The starting design is a 121-residue nanobody modelled against a DUF3887 domain-containing protein from Prevotellaceae. All structures and outcomes here are computed, and none has been checked by experiment.

Target: MKKSIFLSSVFLSLLLISCGQKHDAEKLISNFLDNNLVDNDIREKTFSDIDSTFYINDSIVNAMRTNARTNRLVKKEAQYGTEKVSGKLLFMSVKYRKNDGTMQKFTFYMDPELEEIVAFKQDAI

Starting nanobody: QVQLVESGGGLVQAGGSLRLSCAASGYTDDDSNFGWFRQAPGKEREGVAAMYGYLNLTLYADSVKGRFTISRDKGKNTVYLQMDSLKPEDTATYYCAARDSDNIDYPWDHWGQGTQVTVSS

Co-folded model of the target and the binder:
């Protein structure tokens, strides 16, 4: 009984941690969109699975941040996490409908601990 | 249907210049990403220069900054690497690479066959 309960508890905890990570990423992205996007009346968000990359460096992060500002996707004082990238970033895309009825897709990059949004880019639909 | 074909390699004396070309059929939009890589015998392939079209960003390896320039002629669908102040250590096979603007999360997935650059003392 104890070993069976322990195994069930560990297995359930791992499943909850996995669901919690995806949910945390979705919440982090949603909060960023709500607080920092110029056009933030967003409907029908659909999120991808979470994934990781080593191919995004500091220069690319800074270029994504500049691009978002220059194209007026975000408010001038958008709040990001650190721009220093030490290796791995997590990423997830979100697709949603804008106020004018058109669809929008972004890929968001987050630190491995899912504490902050690092950058994002606009994707083709 | 995507093809990358390098040309313009050759033998050049140290201090000289060379311009490599990469015909990039199948890449017509402004947002595509291109890179130049090189591999010397017995060494791993290394990135030399990259351009990120959507991001309007160019990057260079430290060893070539100020000497090499990546550029693109969209009308000719051609990517260039201008190499100035060449050194013997620039001797390598040079490869053009490409990927779609949405795929910066992943390794470069389209490669040319390479062109040889040899810099003599």
């Amino acid at each position: 009984m104890k070993k069976s309960i322990f195994l069930s508890s560990v297995f359930l905890s791992l499943l909850l941690i996995s669901c919690g990570q995806k949910h945390d990423a979705e919440k982090l992205i949603s909060n960023f969109l709500d607080n920092n996007l110029v056009d933030n009346d967003i409907r029908e968000k659909t999120f991808s699975d979470i994934d990781s990359t080593f191919y995004i460096n500091d220069s690319i992060v800074n270029a994504m941040r500049t691009n978002a500002r220059t194209n007026r996707l975000v408010k001038k004082e958008a709040q990001y996490g650190t721009e220093k990238v030490s290796g791995k970033l997590l990423f997830m895309s979100v697709k949603y409908r804008k106020n004018d009825g058109t669809m929008q897709k972004f890929t968001f990059y987050m630190d491995p601990e899912l504490e902050e949004i690092v950058a994002f880019k606009q994707d083709a639909i | 249907q995507v093809q990358l074909v390098e040309s313009g390699g050759g033998l050049v004396q140290a201090g000289g210049s060379l311009r490599l070309s990469c015909a990039a059929s199948g890449y017509t939009d402004d947002d595509s990403n291109f890179g130049w890589f090189r591999q010397a015998p017995g060494k791993e392939r290394e990135g030399v220069a990259a351009m990120y079209g959507y991001l309007n960003l160019t990057l260079y390896a430290d060893s070539v900054k100020g000497r090499f320039t990546i550029s693109r002629d969209k009308g000719k669908n051609t990517v260039y690497l201008q190499m100035d102040s060449l050194k013997p250590e620039d001797t390598a096979t040079y490869y053009c690479a490409a990927r779609d603007s949405d795929n910066i999360d992943y390794p470069w997935d389209h490669w040319g066959q390479g062109t040889q650059v040899t810099v003599s003392s």

Residues are numbered sequentially along each chain, not by an antibody scheme. The binder's CDR2 lies against a target helix: Tyr52, Leu57 and Leu59 gather around the target's Ile60, Leu55 rests on Ala63 and Met64, and Tyr54 hydrogen-bonds to Asn67 and touches Gln122.

CDR3 covers the neighbouring strands and loops. Its Asp102 sits beside the target's Asp123, Ile104 meets Ile56 and Lys121, and Asp105 hydrogen-bonds to Thr53 and Tyr109. The binder's Tyr106 and Pro107 lie against the target's Phe91 and Tyr55, respectively. Each mutant is built on and compared with the reference, the best design so far.

Y54F is expected to weaken binding. Removing the hydroxyl from this CDR2 tyrosine costs the hydrogen bonds to the target's Asn67 and the packing against Asn67 and Gln122. The phenylalanine meets Lys121 instead, which suggests that the polar tip helps hold the ring in place.

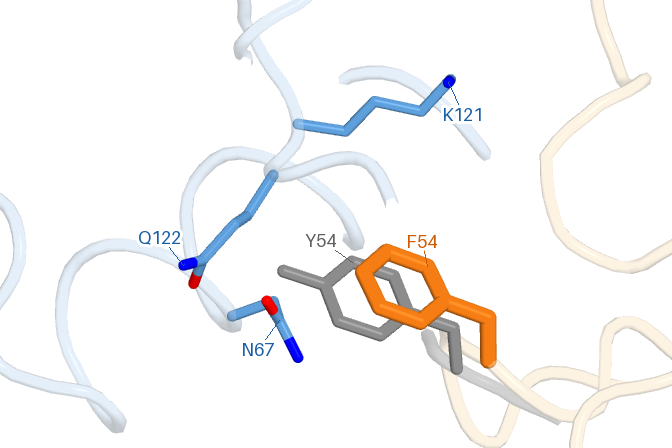
Y54F near the target's Asn67, Lys121 and Gln122, with the old side chain gray, the new one orange and target residues blue. The close-ups each come from a single predicted structure, whose polar contacts are dashed; only those that persist from model to model count as bonds in the text.

For L55I, predicted binding is far weaker than that of the reference. Leucine fits against Ala63 and Met64 on the target helix, whereas the mutant has no reliable pose. Isoleucine is similarly hydrophobic but branches closer to the backbone, so shape probably matters here.

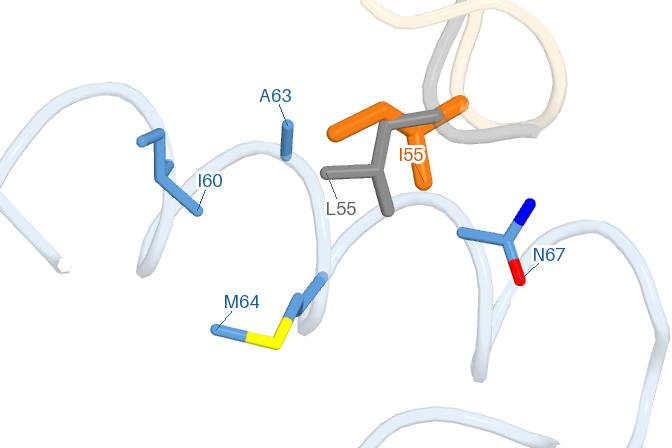
L55I overlaid on the reference pose, with the target's Ile60, Ala63, Met64 and Asn67.

Introduce L55N and the prediction is a large decline in binding. Again no dependable pose emerges. Asparagine branches like leucine but offers a polar amide to a nonpolar patch. Together, the two mutants suggest a need for both leucine's shape and its hydrophobicity.

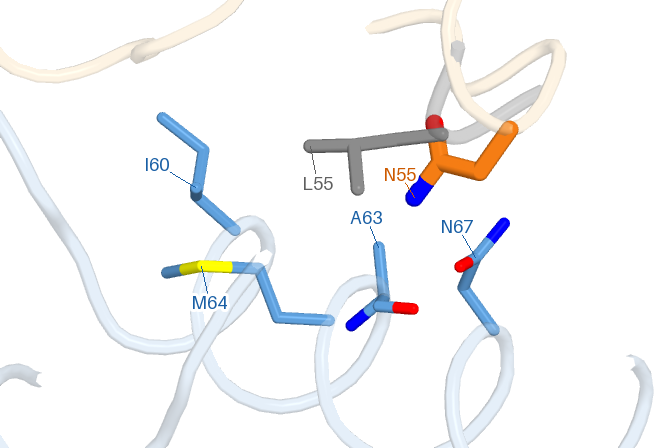
L55N overlaid on the reference pose, with the target's Ile60, Ala63, Met64 and Asn67.

I104T is expected to weaken binding greatly. In CDR3, the isoleucine nestles against the target's Ile56 and Lys121; with threonine, the binder cannot be placed with confidence. Threonine keeps the branching but is smaller and polar, so it likely fills this site poorly.

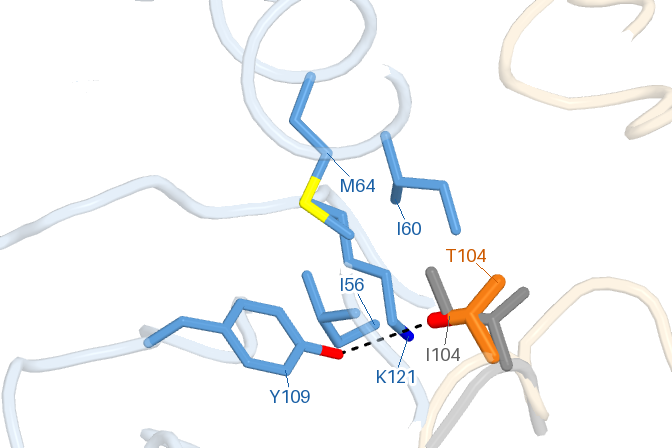
I104T among the target's Ile56, Ile60, Met64, Tyr109 and Lys121.

The Y106P mutant has far weaker computed binding than the reference. Tyrosine lies against the target's Phe91, while the proline version settles into no trustworthy pose. Proline restricts the backbone and, directly before the binder's Pro107, may distort this stretch of CDR3.

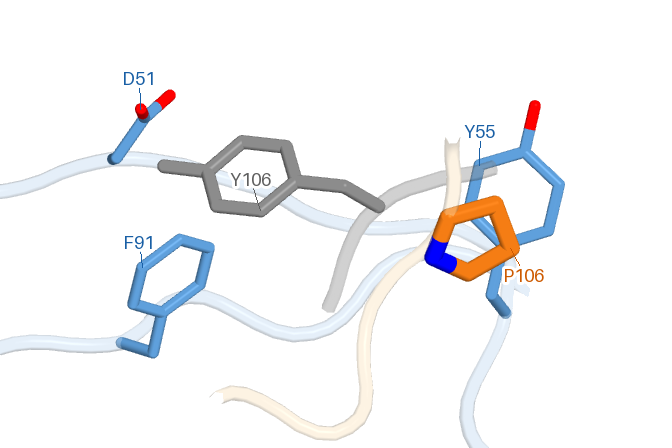
Y106P beside the target's Asp51, Tyr55 and Phe91.

With S101A comes a predicted improvement in binding. Neither serine nor alanine at this CDR3 position keeps a steady contact with the target, so direct contacts do not explain the gain. An effect on loop shape is possible. S101A joins the reference.

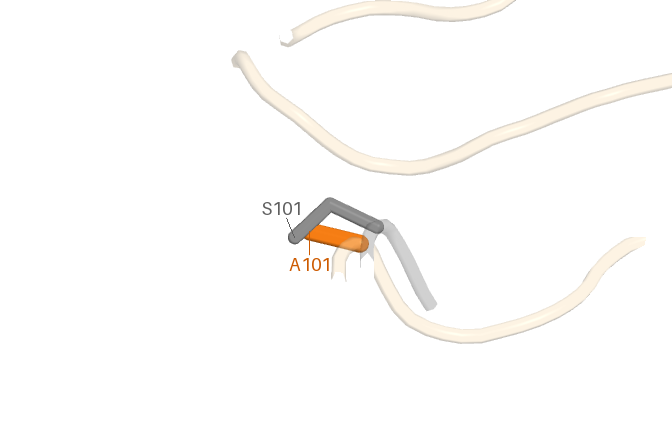
S101A, with no target residue close enough to draw.

D109E is expected to leave binding about as it is. The mutation lengthens an acidic side chain late in CDR3, and neither version holds on to the target. The reference keeps Asp109.

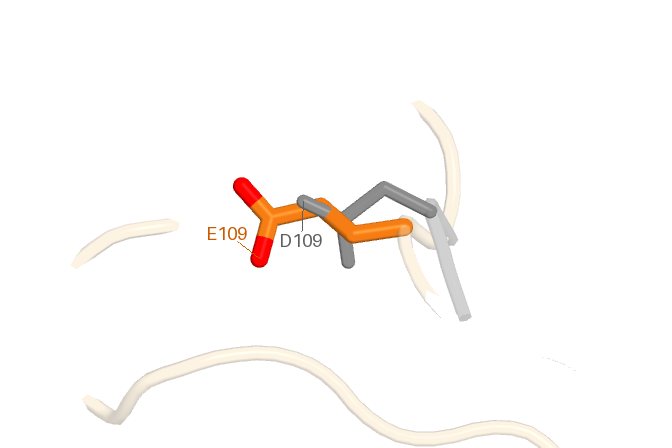
D109E, with no target residue within drawing range.

For D102K, modelled binding is weaker than that of the reference. The binder's Asp102 lies near the target's Asp123, so a positive charge might seem a better match. However, in the current reference it also hydrogen-bonds to the backbone of Ala124 and, through its own backbone, to Lys121. Lysine loses both bonds and only grazes Lys121 and Asp123. The bonds apparently outweigh any repulsion.

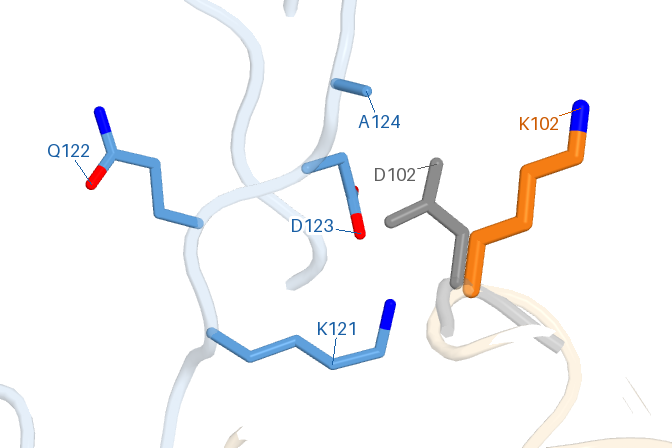
D102K beside the target's Lys121, Gln122, Asp123 and Ala124.

Introduce Y54H and predicted binding declines. The reference tyrosine packs against and hydrogen-bonds to the target's Asn67, and also bonds to the backbone of Gln122. Histidine makes only a backbone hydrogen bond to Asn67, and the binder's Asp102 loses its bond to Lys121. Like phenylalanine, histidine probably cannot place a polar group as far out as tyrosine does.

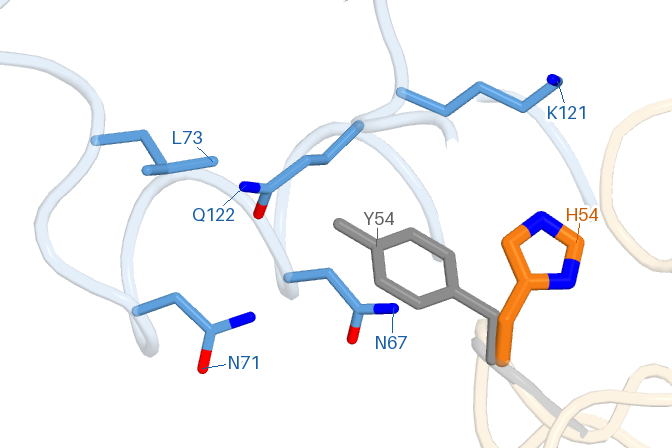
Y54H with the target's Asn67, Asn71, Leu73, Lys121 and Gln122.

R99Q is expected to improve binding. The arginine, early in CDR3, only brushes the target's Tyr55, and the neutral glutamine makes no lasting contact. Elsewhere, the binder's Ile104 gains contact with Ile60, while Leu59 loses it and Asp102 gives up its bond to Lys121. These mixed shifts do not clearly account for the gain. The reference now carries R99Q/S101A.

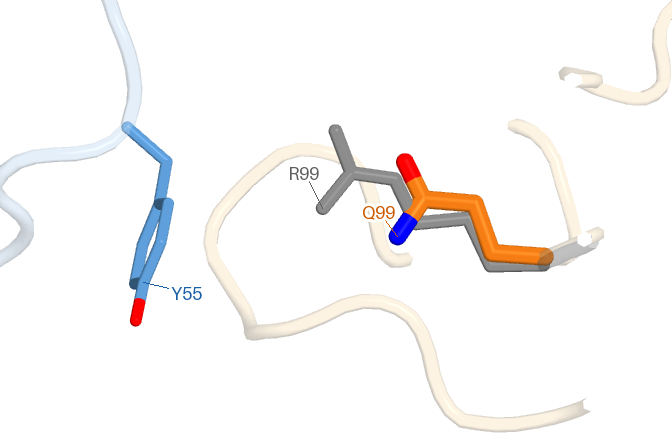
R99Q near the target's Tyr55.

The D100G mutant is on par with the reference in predicted binding. Neither residue engages the target steadily, and this part of CDR3 seems to tolerate losing a charge and gaining flexibility. Asp100 stays.

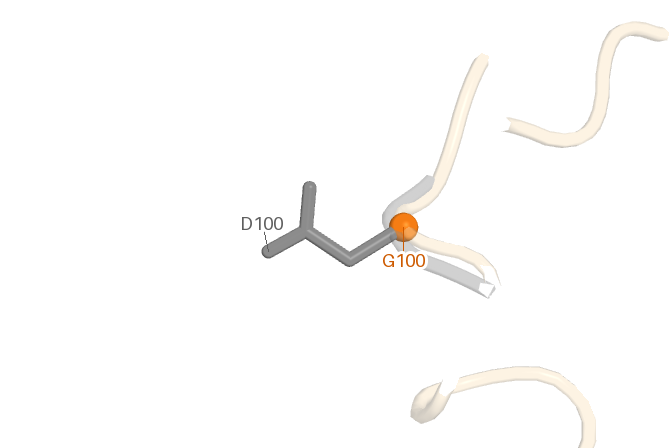
D100G, with no target residue near enough to show.

With L57M comes a decline in computed binding. The CDR2 leucine covers Ile60 and Ala63 on the target helix. Methionine keeps both contacts and reaches Ser59, but the binder's Tyr106 comes away from Phe91. The longer, more flexible chain may seat the binder less well despite its extra reach.

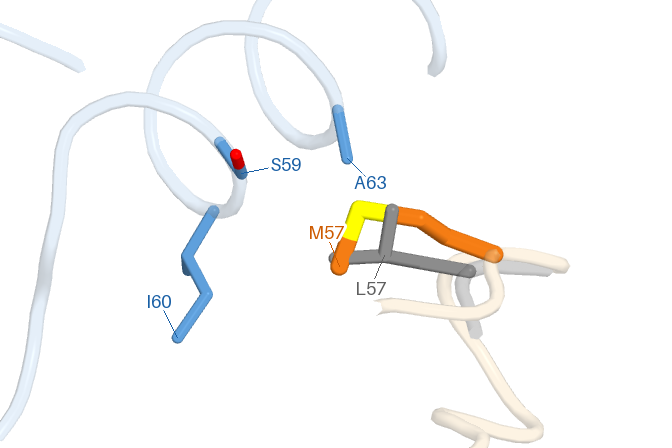
L57M against the target's Ser59, Ile60 and Ala63.

Y106W is expected to leave binding essentially unchanged. Tryptophan retains tyrosine's contact with the target's Phe91 and extends to Asp51. There appears to be room for a larger ring but no reward for it, and the mutation is not kept.

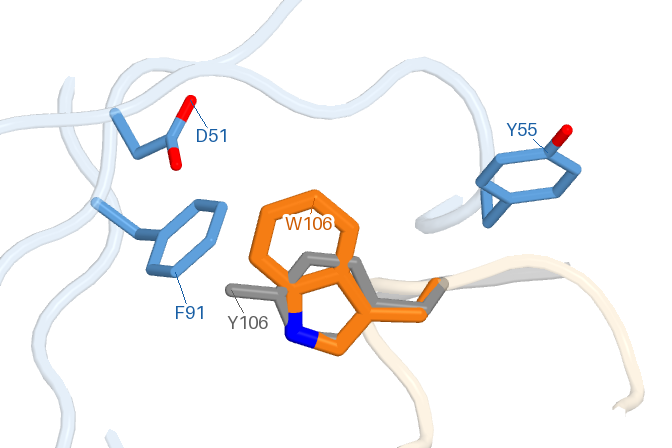
Y106W beside the target's Asp51, Tyr55 and Phe91.

For Y106R, predicted binding is stronger than that of the reference. Arginine gives up the aromatic packing on the target's Phe91 and only skims Asp51, Tyr55 and Phe91. Elsewhere, the binder's Leu59 returns to Ile60, Asp102 regains its bond to Lys121, and Ile104 shifts from Ile60 to Met64.

The benefit may come from this resettling or from a positive charge near Asp51, though no salt bridge is seen. Since the ring is dispensable, the proline result more likely reflects the backbone. The reference becomes R99Q/S101A/Y106R.

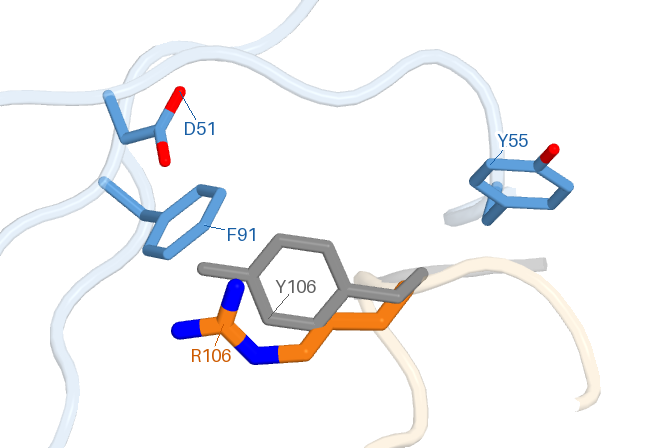
Y106R with the target's Asp51, Tyr55 and Phe91.

Introduce N103D and there is no appreciable shift in predicted binding. Although it lies between two contacting CDR3 residues, position 103 makes no steady target contact as either amide or acid. Asn103 is retained.

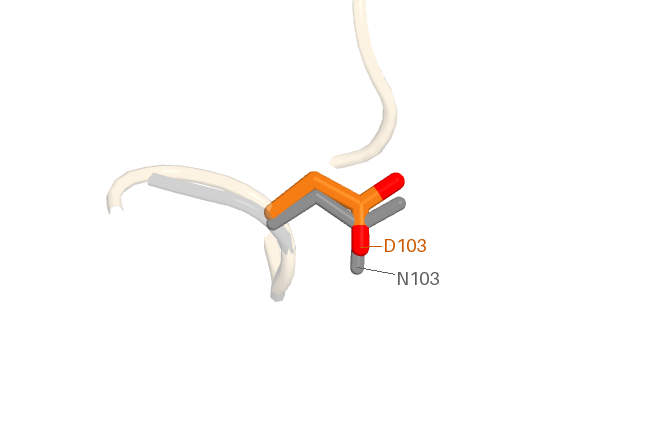
N103D, with no target residue close enough to appear.

R106K is expected to leave binding much as it is. Lysine keeps the positive charge and grazes only the target's Tyr55, so arginine's light contacts with Asp51 and Phe91 seem to matter little. The reference keeps Arg106.

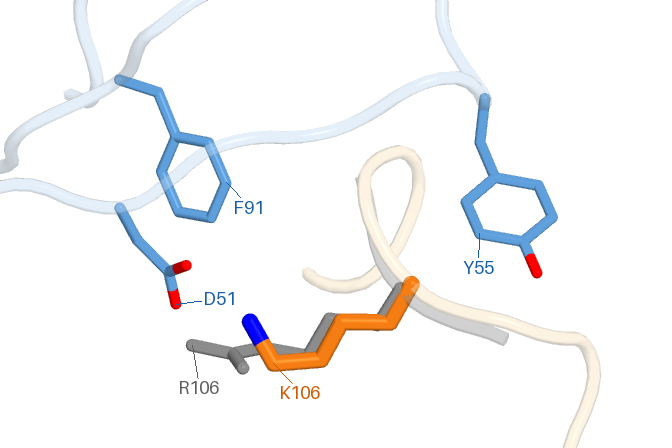
R106K near the target's Asp51, Tyr55 and Phe91.

The best design overall is R99Q/S101A/Y106R, with a confidently modelled interface and far better predicted binding than the start.

Final nanobody: QVQLVESGGGLVQAGGSLRLSCAASGYTDDDSNFGWFRQAPGKEREGVAAMYGYLNLTLYADSVKGRFTISRDKGKNTVYLQMDSLKPEDTATYYCAAQDADNIDRPWDHWGQGTQVTVSS

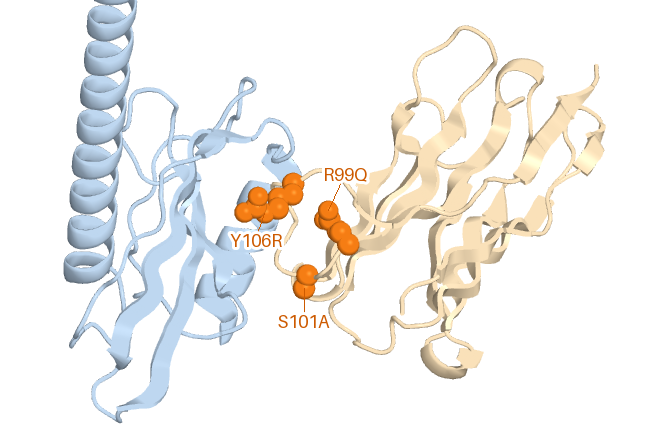
The whole final complex, with the target pale blue, the binder pale orange and the side chains that differ from the start as orange spheres.

Against this target, the predictions favor a hydrophobic CDR2 face over the helix residues Ile60, Ala63 and Met64, with leucines at binder positions 55 and 57 and a tyrosine at 54 to hydrogen-bond with Asn67. In CDR3, they favor isoleucine at 104 against the target's Ile56, Met64 and Lys121, and aspartate at 102 for its bonds to Lys121 and Ala124. The binder's Tyr52, Leu59, Asp105 and Pro107 also form part of the interface, but are never varied.

The predicted gains come from positions with little or no final contact: glutamine at 99, alanine at 101 and arginine at 106, where lysine does about as well. Positions 100, 103 and 109 tolerate the changes tried. The predictions argue most strongly against isoleucine or asparagine at 55, threonine at 104 and proline at 106. They also disfavor phenylalanine or histidine at 54, methionine at 57 and reversing the charge at 102.